The surface that this antibody Fv covers on its target, a DUF721 domain-containing protein, has two main parts. One is a proline-rich stretch of helix and loop. The other is a helical face where a glutamate lies among a tryptophan and leucines.

Target sequence: MTSALDGVLARVEPKTPLARLQRVWPGVVGPVLTPHATPTAMSGDGVVTVTCDAAVWAQEMDLLAYELIDRLNAELGPGTVRELRCRATDSAAWARQRRPRRKTERK

Starting design: VH: QVQLQETGGGLVQPGASMKLSCKASGFSISNYYMYWVRQRPGQGLEWVAWIGKDGSYTDYNDKVKGRATITRDTSSNTAYLQMSSLTSEDTAVYYCARTDDSSSYWGQGTTVTVSS VL: DIVLTQTPLTLPVSPGQRATISCRASQSLNLVSLKVLQWYQQKPGQPPKLLVYWASNLASGVPARFSGSGSGTDFTLTIHPVEPEDFATYFCQQDKEWPLTFGGGTKLEIK

Structure prediction before any mutation:
């Protein structure tokens, strides 16, 4: 249970574990991966859902997972992130639901 | 057609501040990462600043960190770079850019000259 | 920071010949399956133009006489045959990690 003073200090930083992770994410994963991999959810036991815009990026994230988890926990505190669960949006039927593509509007 | 246009350069005194603008057309800046890159006279290119798609994340070259601010205004489709405490080391052509994996779009640049 | 060292600084060639420009990185630019090294062309008074991304992929609209190769710390840009419009300065660039860095440039000059 946090005191009122703890609540005031929390206002200076992101309020949720996901928001804290999202703040450090671009610096940790670097300029190539950031546009293609977004942390979209985080469980209370440290499982991070990473939404990738294609299967190749989910695969790259999986291959780097140990290193990325170490870097994330160096920023967030030991044991904060336990697993990166990478999911590609184009690997199933939900690709049929995305807006018709223009070359300049690709995500 | 994707275009970027930088404005706001000119001659400034040492210690002064500047604010550069990058007007985008042909795409919405809310969908892309935007960069500022500078080129000192007769020299190579140096990354200056970066802003994320939603505007909530920014990062800077260490040489300008603490005195540079990158922002954007999605309603005017314009990115900005503000820098303070300018020195002769900041004399350069400043480019804004949108780079994707396979493509790169740059403005024509705006020249900032910090008098000695 | 990853330092990119280009050689030569100036490369005189005649139209029709082959030009080879080298970029050496202070650490590997391999990111698992990717080689995160780009090549840009810049003519006086113009912004840089992307030629090659991820070591060897030509950007759209770039003529086939340009090619990139390499991995790890050693990369090359080859122009063959050199055309009159190719006389310009060429930069390598990495975005494997922050900060983004550029090589110092190689000026391709008419011999």

Binder residues are labelled HC (heavy chain) or LC (light chain), and numbering runs sequentially along each chain. All structures and outcomes here are computed predictions, with no experiment behind them. Each mutant is made from the running best, initially the starting design, and compared with it.

The first mutant has valine in place of HC Tyr32, isoleucine in place of LC Leu31 and glutamate in place of LC Ser33. The CDR-H1 tyrosine makes no lasting contact, while in CDR-L1 the leucine rests on target Val32 and the serine hydrogen-bonds to target Glu60. Predicted binding is reduced. Isoleucine keeps the packing, but the hydrogen bond is gone, and the new glutamate may be repelled by the target's.

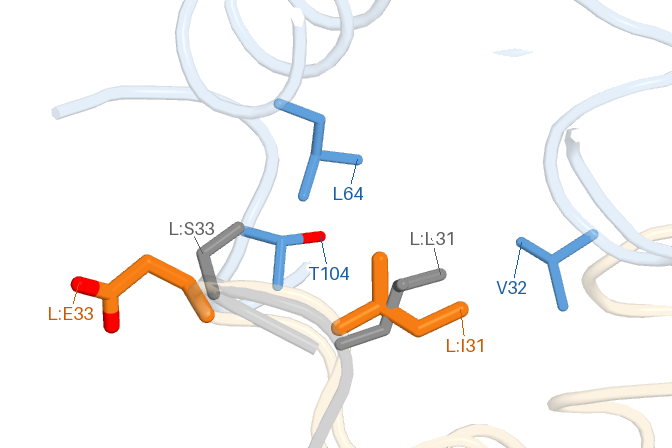
Isoleucine in place of LC Leu31 and glutamate in place of LC Ser33 near target Val32 and Leu64, with old side chains gray, new ones orange and target residues blue. Here and below, any dashes link polar atoms that lie close in one sampled model; the text follows the consensus of the predictions, so the two can differ.

Next come glutamine in place of HC Arg98, leucine in place of HC Asp101 and leucine in place of LC Trp98. In CDR-H3, the arginine has no stable contact and the aspartate hydrogen-bonds to target His36. The CDR-L3 tryptophan hydrogen-bonds to the backbone of target Pro26 and covers target Gly30 and Pro31. Predicted binding is greatly reduced, and the complex cannot be modelled reliably. Leucine side chains cannot supply either hydrogen bond, which may contribute.

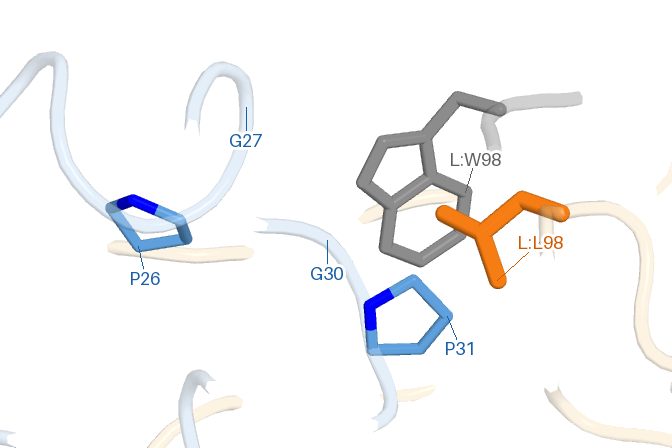
Leucine in place of LC Trp98, with target Pro26, Gly30 and Pro31.

Another mutant puts arginine in place of both LC Leu31, which touches target Val32, and LC Trp98, which lies over target Gly30 and Pro31. The pair sharply reduces predicted binding. No dependable binding arrangement emerges, plausibly because charged side chains suit these nonpolar patches poorly.

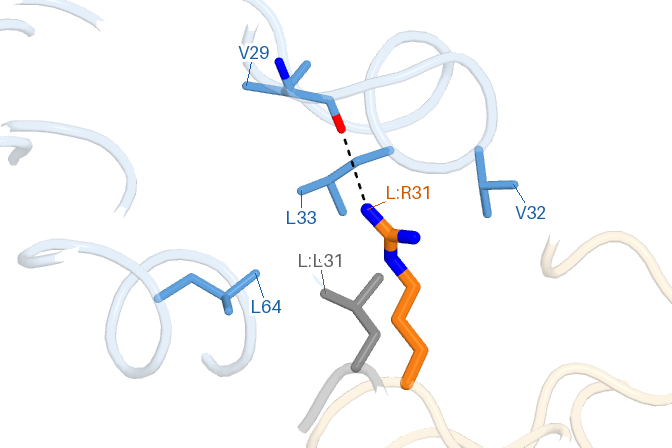
Arginine in place of LC Leu31, with target Val32, Leu33 and Leu64.

HC Tyr33 in CDR-H1 leans on target Thr34 and Pro35, and LC Leu100 in CDR-L3 on target Pro31. With arginine in place of the tyrosine and phenylalanine in place of the leucine, predicted binding is greatly reduced. The binder's placement is uncertain, so added charge and added bulk are only possible explanations.

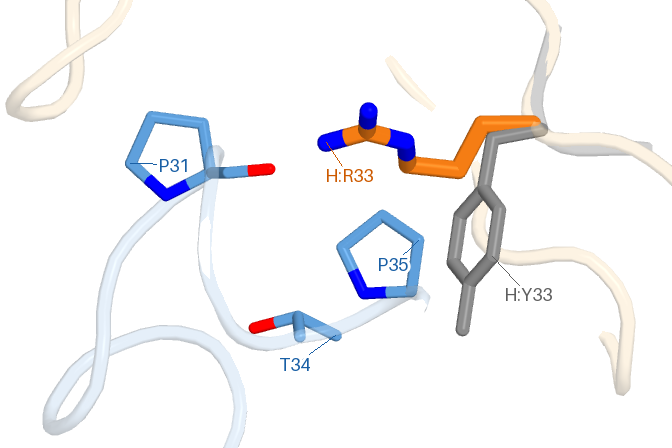
Arginine in place of HC Tyr33, overlaid on the earlier complex beside target Thr34 and Pro35.

Now take threonine in place of HC Gly26, phenylalanine in place of LC Lys96 and serine in place of LC Trp98. The CDR-H1 glycine has no regular contact, the CDR-L3 lysine grazes target Pro31, and the tryptophan engages target Pro26, Gly30 and Pro31. Predicted binding is again much reduced, with no trustworthy structure. Loss of the tryptophan is a recurring suspect, though these combinations do not isolate it.

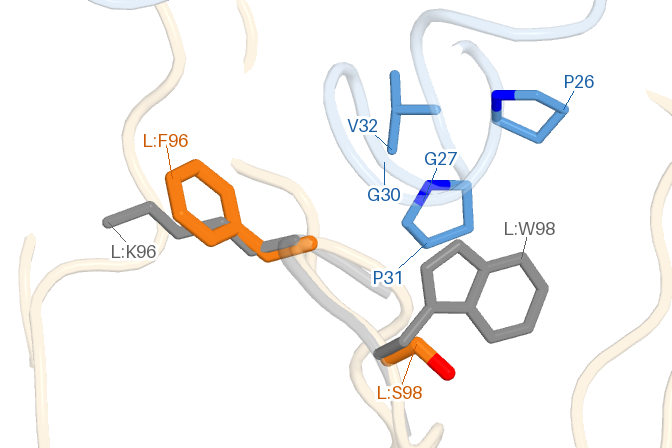
Serine in place of LC Trp98 and phenylalanine in place of LC Lys96, overlaid on the earlier complex near target Pro26, Gly30 and Pro31.

A single mutation puts leucine in place of HC Gly52, a CDR-H2 residue without a persistent contact. Predicted binding is essentially unchanged, and the mutation is not kept. The leucine just brushes target Thr34 and LC Leu31 reaches target Leu64, apparently adding too little to matter.

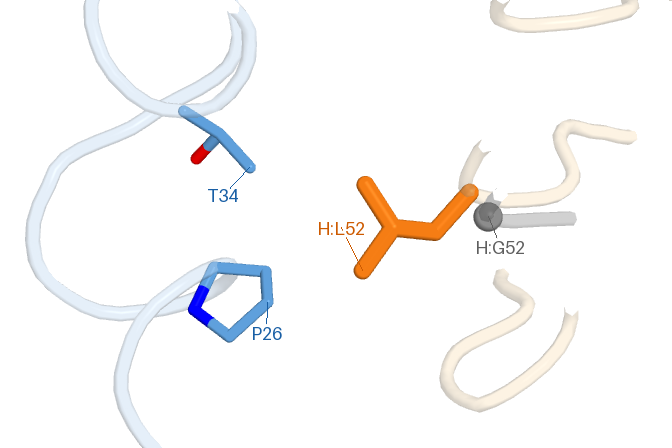
Leucine in place of HC Gly52, with target Pro26 and Thr34.

Consider proline in place of HC Tyr33, which touches target Thr34 and Pro35, and lysine in place of HC Tyr57, which meets target Pro26 from CDR-H2. This reduces predicted binding. The new proline makes no steady contact and the lysine lies against target Gln22, so the likely cost is ring packing lost without adequate replacement.

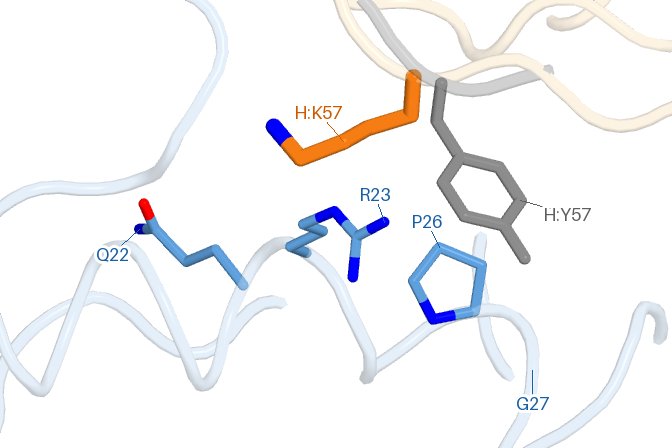
Lysine in place of HC Tyr57, with target Gln22 and Pro26.

The next mutant combines glycine in place of HC Tyr32, phenylalanine in place of HC Tyr57 and valine in place of LC Leu100. The first site has no stable contact, and the others touch target Pro26 and Pro31, respectively. Predicted binding stays about the same, leaving the starting design as the running best. Both proline contacts survive, and LC Leu31 picks up target Leu64. Similar nonpolar side chains seem able to do the same job.

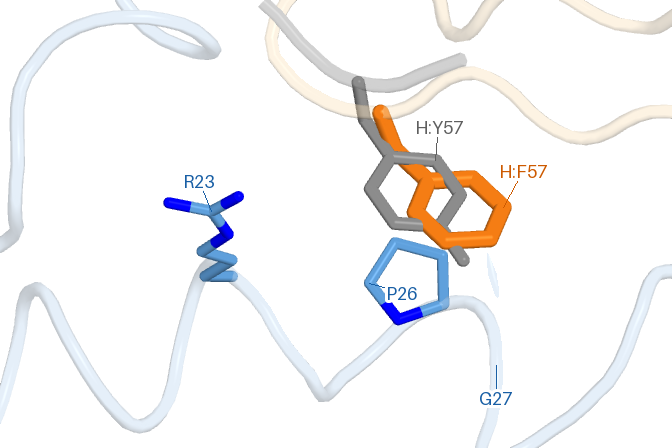
Phenylalanine in place of HC Tyr57 near target Pro26, with the old binder superimposed.

In CDR-L1, LC Val36 sits against target Val32. With leucine in place of LC Val36, predicted binding is improved, and this mutant becomes the running best. Leucine keeps the contact, while LC Leu31 trades target Val32 for target Leu33 and Leu64. The longer side chain probably lets the loop fit this hydrophobic patch more fully.

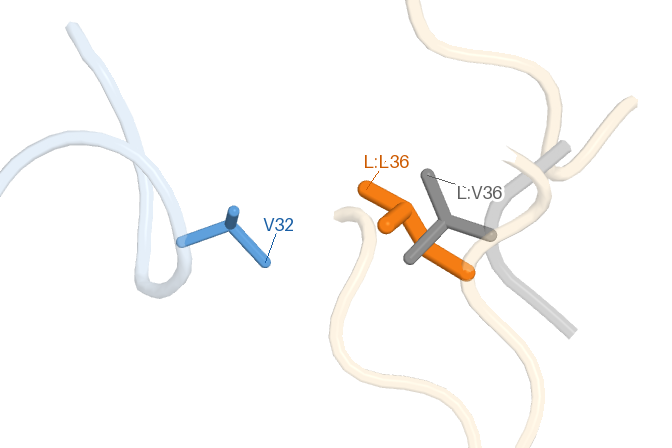
Leucine in place of LC Val36, with target Val32.

Arginine in place of HC Asp101 alters the residue that touches and hydrogen-bonds to target His36. This mutation alone greatly reduces predicted binding. There is no reliable structure to inspect, but a long, positive side chain is unlikely to reproduce a short carboxylate's bond to the histidine.

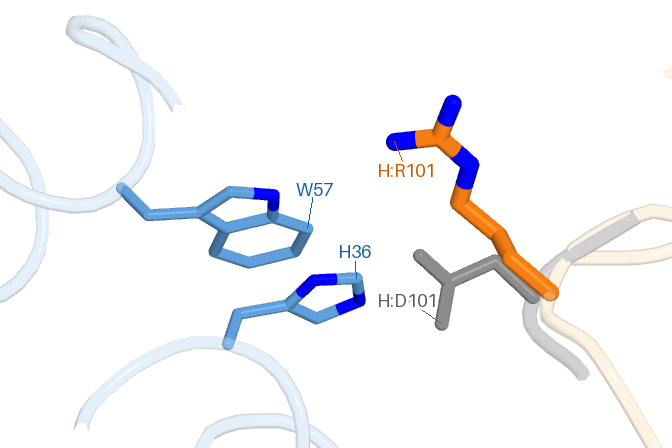
Arginine in place of HC Asp101, overlaid on the earlier complex beside target His36 and Trp57.

Another pairing is histidine in place of HC Lys53, which skims target Pro35 from CDR-H2, and tyrosine in place of LC Leu34, which meets target Trp57 from CDR-L1. Predicted binding is improved, and both mutations join the running best. The binder shifts, with the histidine only grazing target Trp94 and Gln97 and the tyrosine spanning target Trp57 and Glu60. That glutamate also gains packing from LC Leu31 and hydrogen bonds from the backbones of LC Val32 and LC Ser33. These contacts point toward the tyrosine, although neither mutation is tested alone.

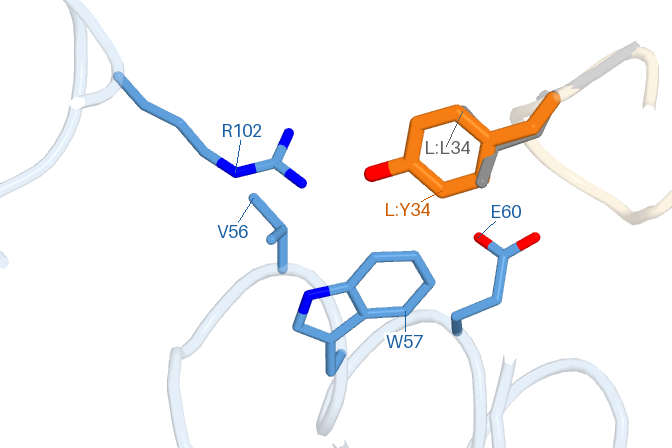
Tyrosine in place of LC Leu34 near target Trp57 and Glu60, with the old binder superimposed.

Next are aspartate in place of HC Tyr33, leucine in place of HC Gly52 and glycine in place of LC Glu97. The tyrosine now touches target Thr34, Pro35 and Gln97, HC Gly52 has no lasting contact, and the CDR-L3 glutamate brushes target Pro31. The combination improves predicted binding, and all three are carried forward. The new aspartate and glycine scarcely reach the target, but the binder moves and the leucine settles on target Thr34 and Pro35. HC Trp50 gains target Thr34, and HC His53 packs against target Pro35 and hydrogen-bonds to its backbone. Leucine alone made no difference earlier, so it may need the room the tyrosine vacates, or the mutations adopted since.

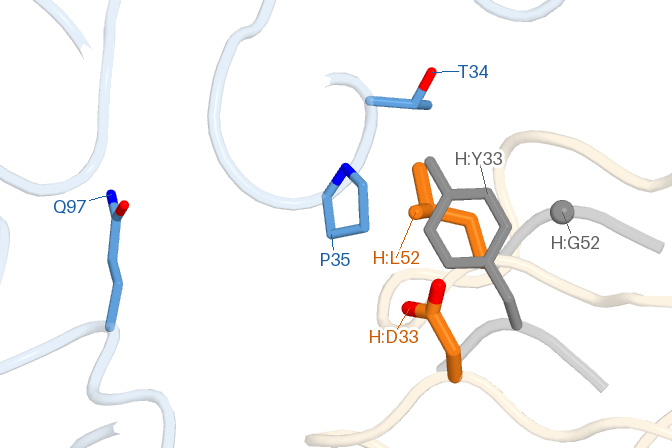
Aspartate in place of HC Tyr33 and leucine in place of HC Gly52, with target Thr34, Pro35 and Gln97.

Methionine in place of LC Trp98 changes only the residue that covers target Gly30 and Pro31 and bonds to the backbone of target Pro26. Predicted binding is greatly reduced. Methionine retains just target Pro31, and as the binder shifts, HC His53 and HC Tyr57 lose hydrogen bonds to the target backbone. The tryptophan's flat ring and NH donor appear to help position both chains.

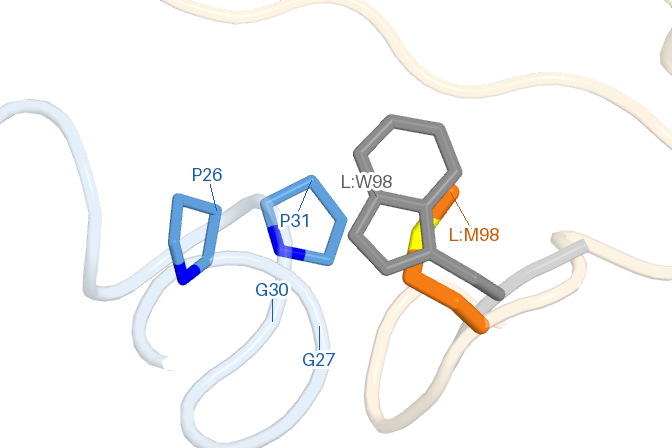
Methionine in place of LC Trp98, with target Pro26, Gly30 and Pro31.

A further mutant has isoleucine in place of HC Asp100, tryptophan in place of LC Tyr53 and arginine in place of LC Ser60. The CDR-H3 aspartate lightly touches target Arg102, while the framework tyrosine and CDR-L2 serine have no consistent contact. Predicted binding is reduced. None of the new residues holds the target, yet the binder moves. Despite some new CDR-L1 contacts, hydrogen bonds from HC Asp101 to target His36 and from LC Val32 to target Glu60 disappear, suggesting an indirect effect on the loops.

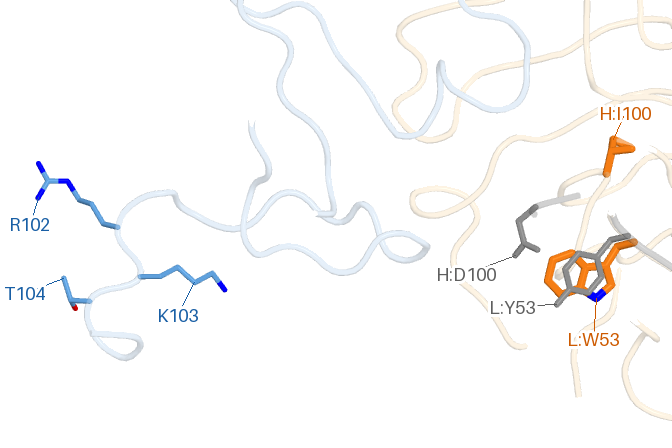
Tryptophan in place of LC Tyr53 and isoleucine in place of HC Asp100, with target Arg102, Lys103 and Thr104.

In the running best, HC His53 bonds to the backbone of target Pro35, and HC Tyr57 to that of target Gln22 while also touching target Pro26 and Thr34. With glutamine in place of the histidine and proline in place of the tyrosine, predicted binding is sharply reduced. In the shifted complex, glutamine meets target Arg98 and Arg99, proline has no stable partner, and HC Trp50 and HC Leu52 lose packing. Besides the lost bonds, proline may distort CDR-H2.

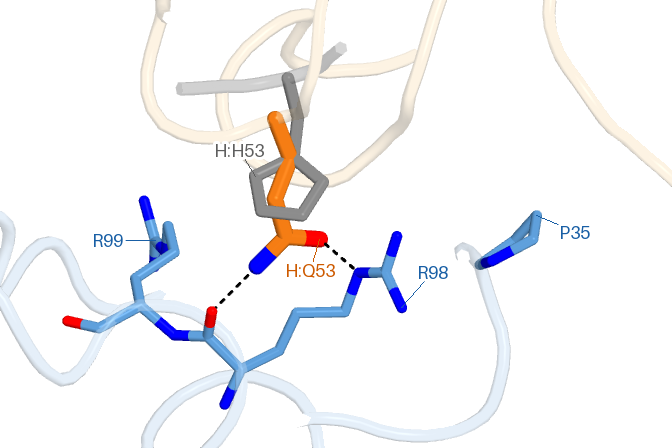
Glutamine in place of HC His53, with target Pro35, Arg98 and Arg99.

Tyrosine in place of HC Leu52 changes the side chain resting on target Thr34 and Pro35. The result is a large reduction in predicted binding. Tyrosine hydrogen-bonds to the backbone of target Thr34, but the binder moves, HC Trp50 leaves that threonine and HC His53 releases target Pro35. The ring is probably too bulky here.

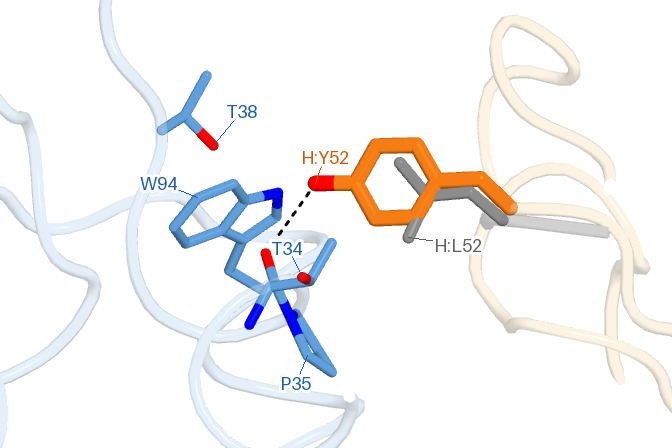
Tyrosine in place of HC Leu52 near target Thr34 and Pro35, with the old binder superimposed.

The best design overall carries HC Asp33, HC Leu52, HC His53, LC Tyr34, LC Leu36 and LC Gly97. Its predicted binding is greatly improved over the start, and its interface is modelled with confidence.

Final design: VH: QVQLQETGGGLVQPGASMKLSCKASGFSISNYDMYWVRQRPGQGLEWVAWILHDGSYTDYNDKVKGRATITRDTSSNTAYLQMSSLTSEDTAVYYCARTDDSSSYWGQGTTVTVSS VL: DIVLTQTPLTLPVSPGQRATISCRASQSLNLVSYKLLQWYQQKPGQPPKLLVYWASNLASGVPARFSGSGSGTDFTLTIHPVEPEDFATYFCQQDKGWPLTFGGGTKLEIK

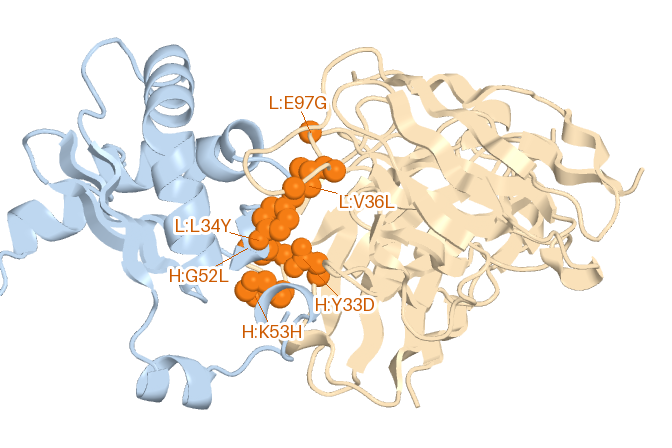
The final complex, with the target pale blue, the binder pale orange and side chains that differ from the start as orange spheres.

On the proline-rich stretch, the predictions favor rings that both pack and hydrogen-bond to exposed backbone. LC Trp98 is the clearest case, and HC His53 and HC Tyr57 follow the pattern. They also favor a medium-sized aliphatic residue at HC 52, alongside a small one at HC 33, and aspartate at HC 101, which bonds to target His36 and forms a salt bridge with target Arg102.

On the helical face and the neighboring hydrophobic patch, they favor leucines at LC 31 and LC 36, an aromatic ring at LC 34 against target Trp57, and hydrogen-bond donors for target Glu60 from LC Ser33 and the loop backbone.

They argue against replacing LC Trp98, reversing the charge at HC 101 or putting a bulky ring at HC 52. Less certainly, since the evidence comes from combined mutations, they disfavor an acid beside target Glu60, arginine on the nonpolar patches and loss of the ring at HC 57.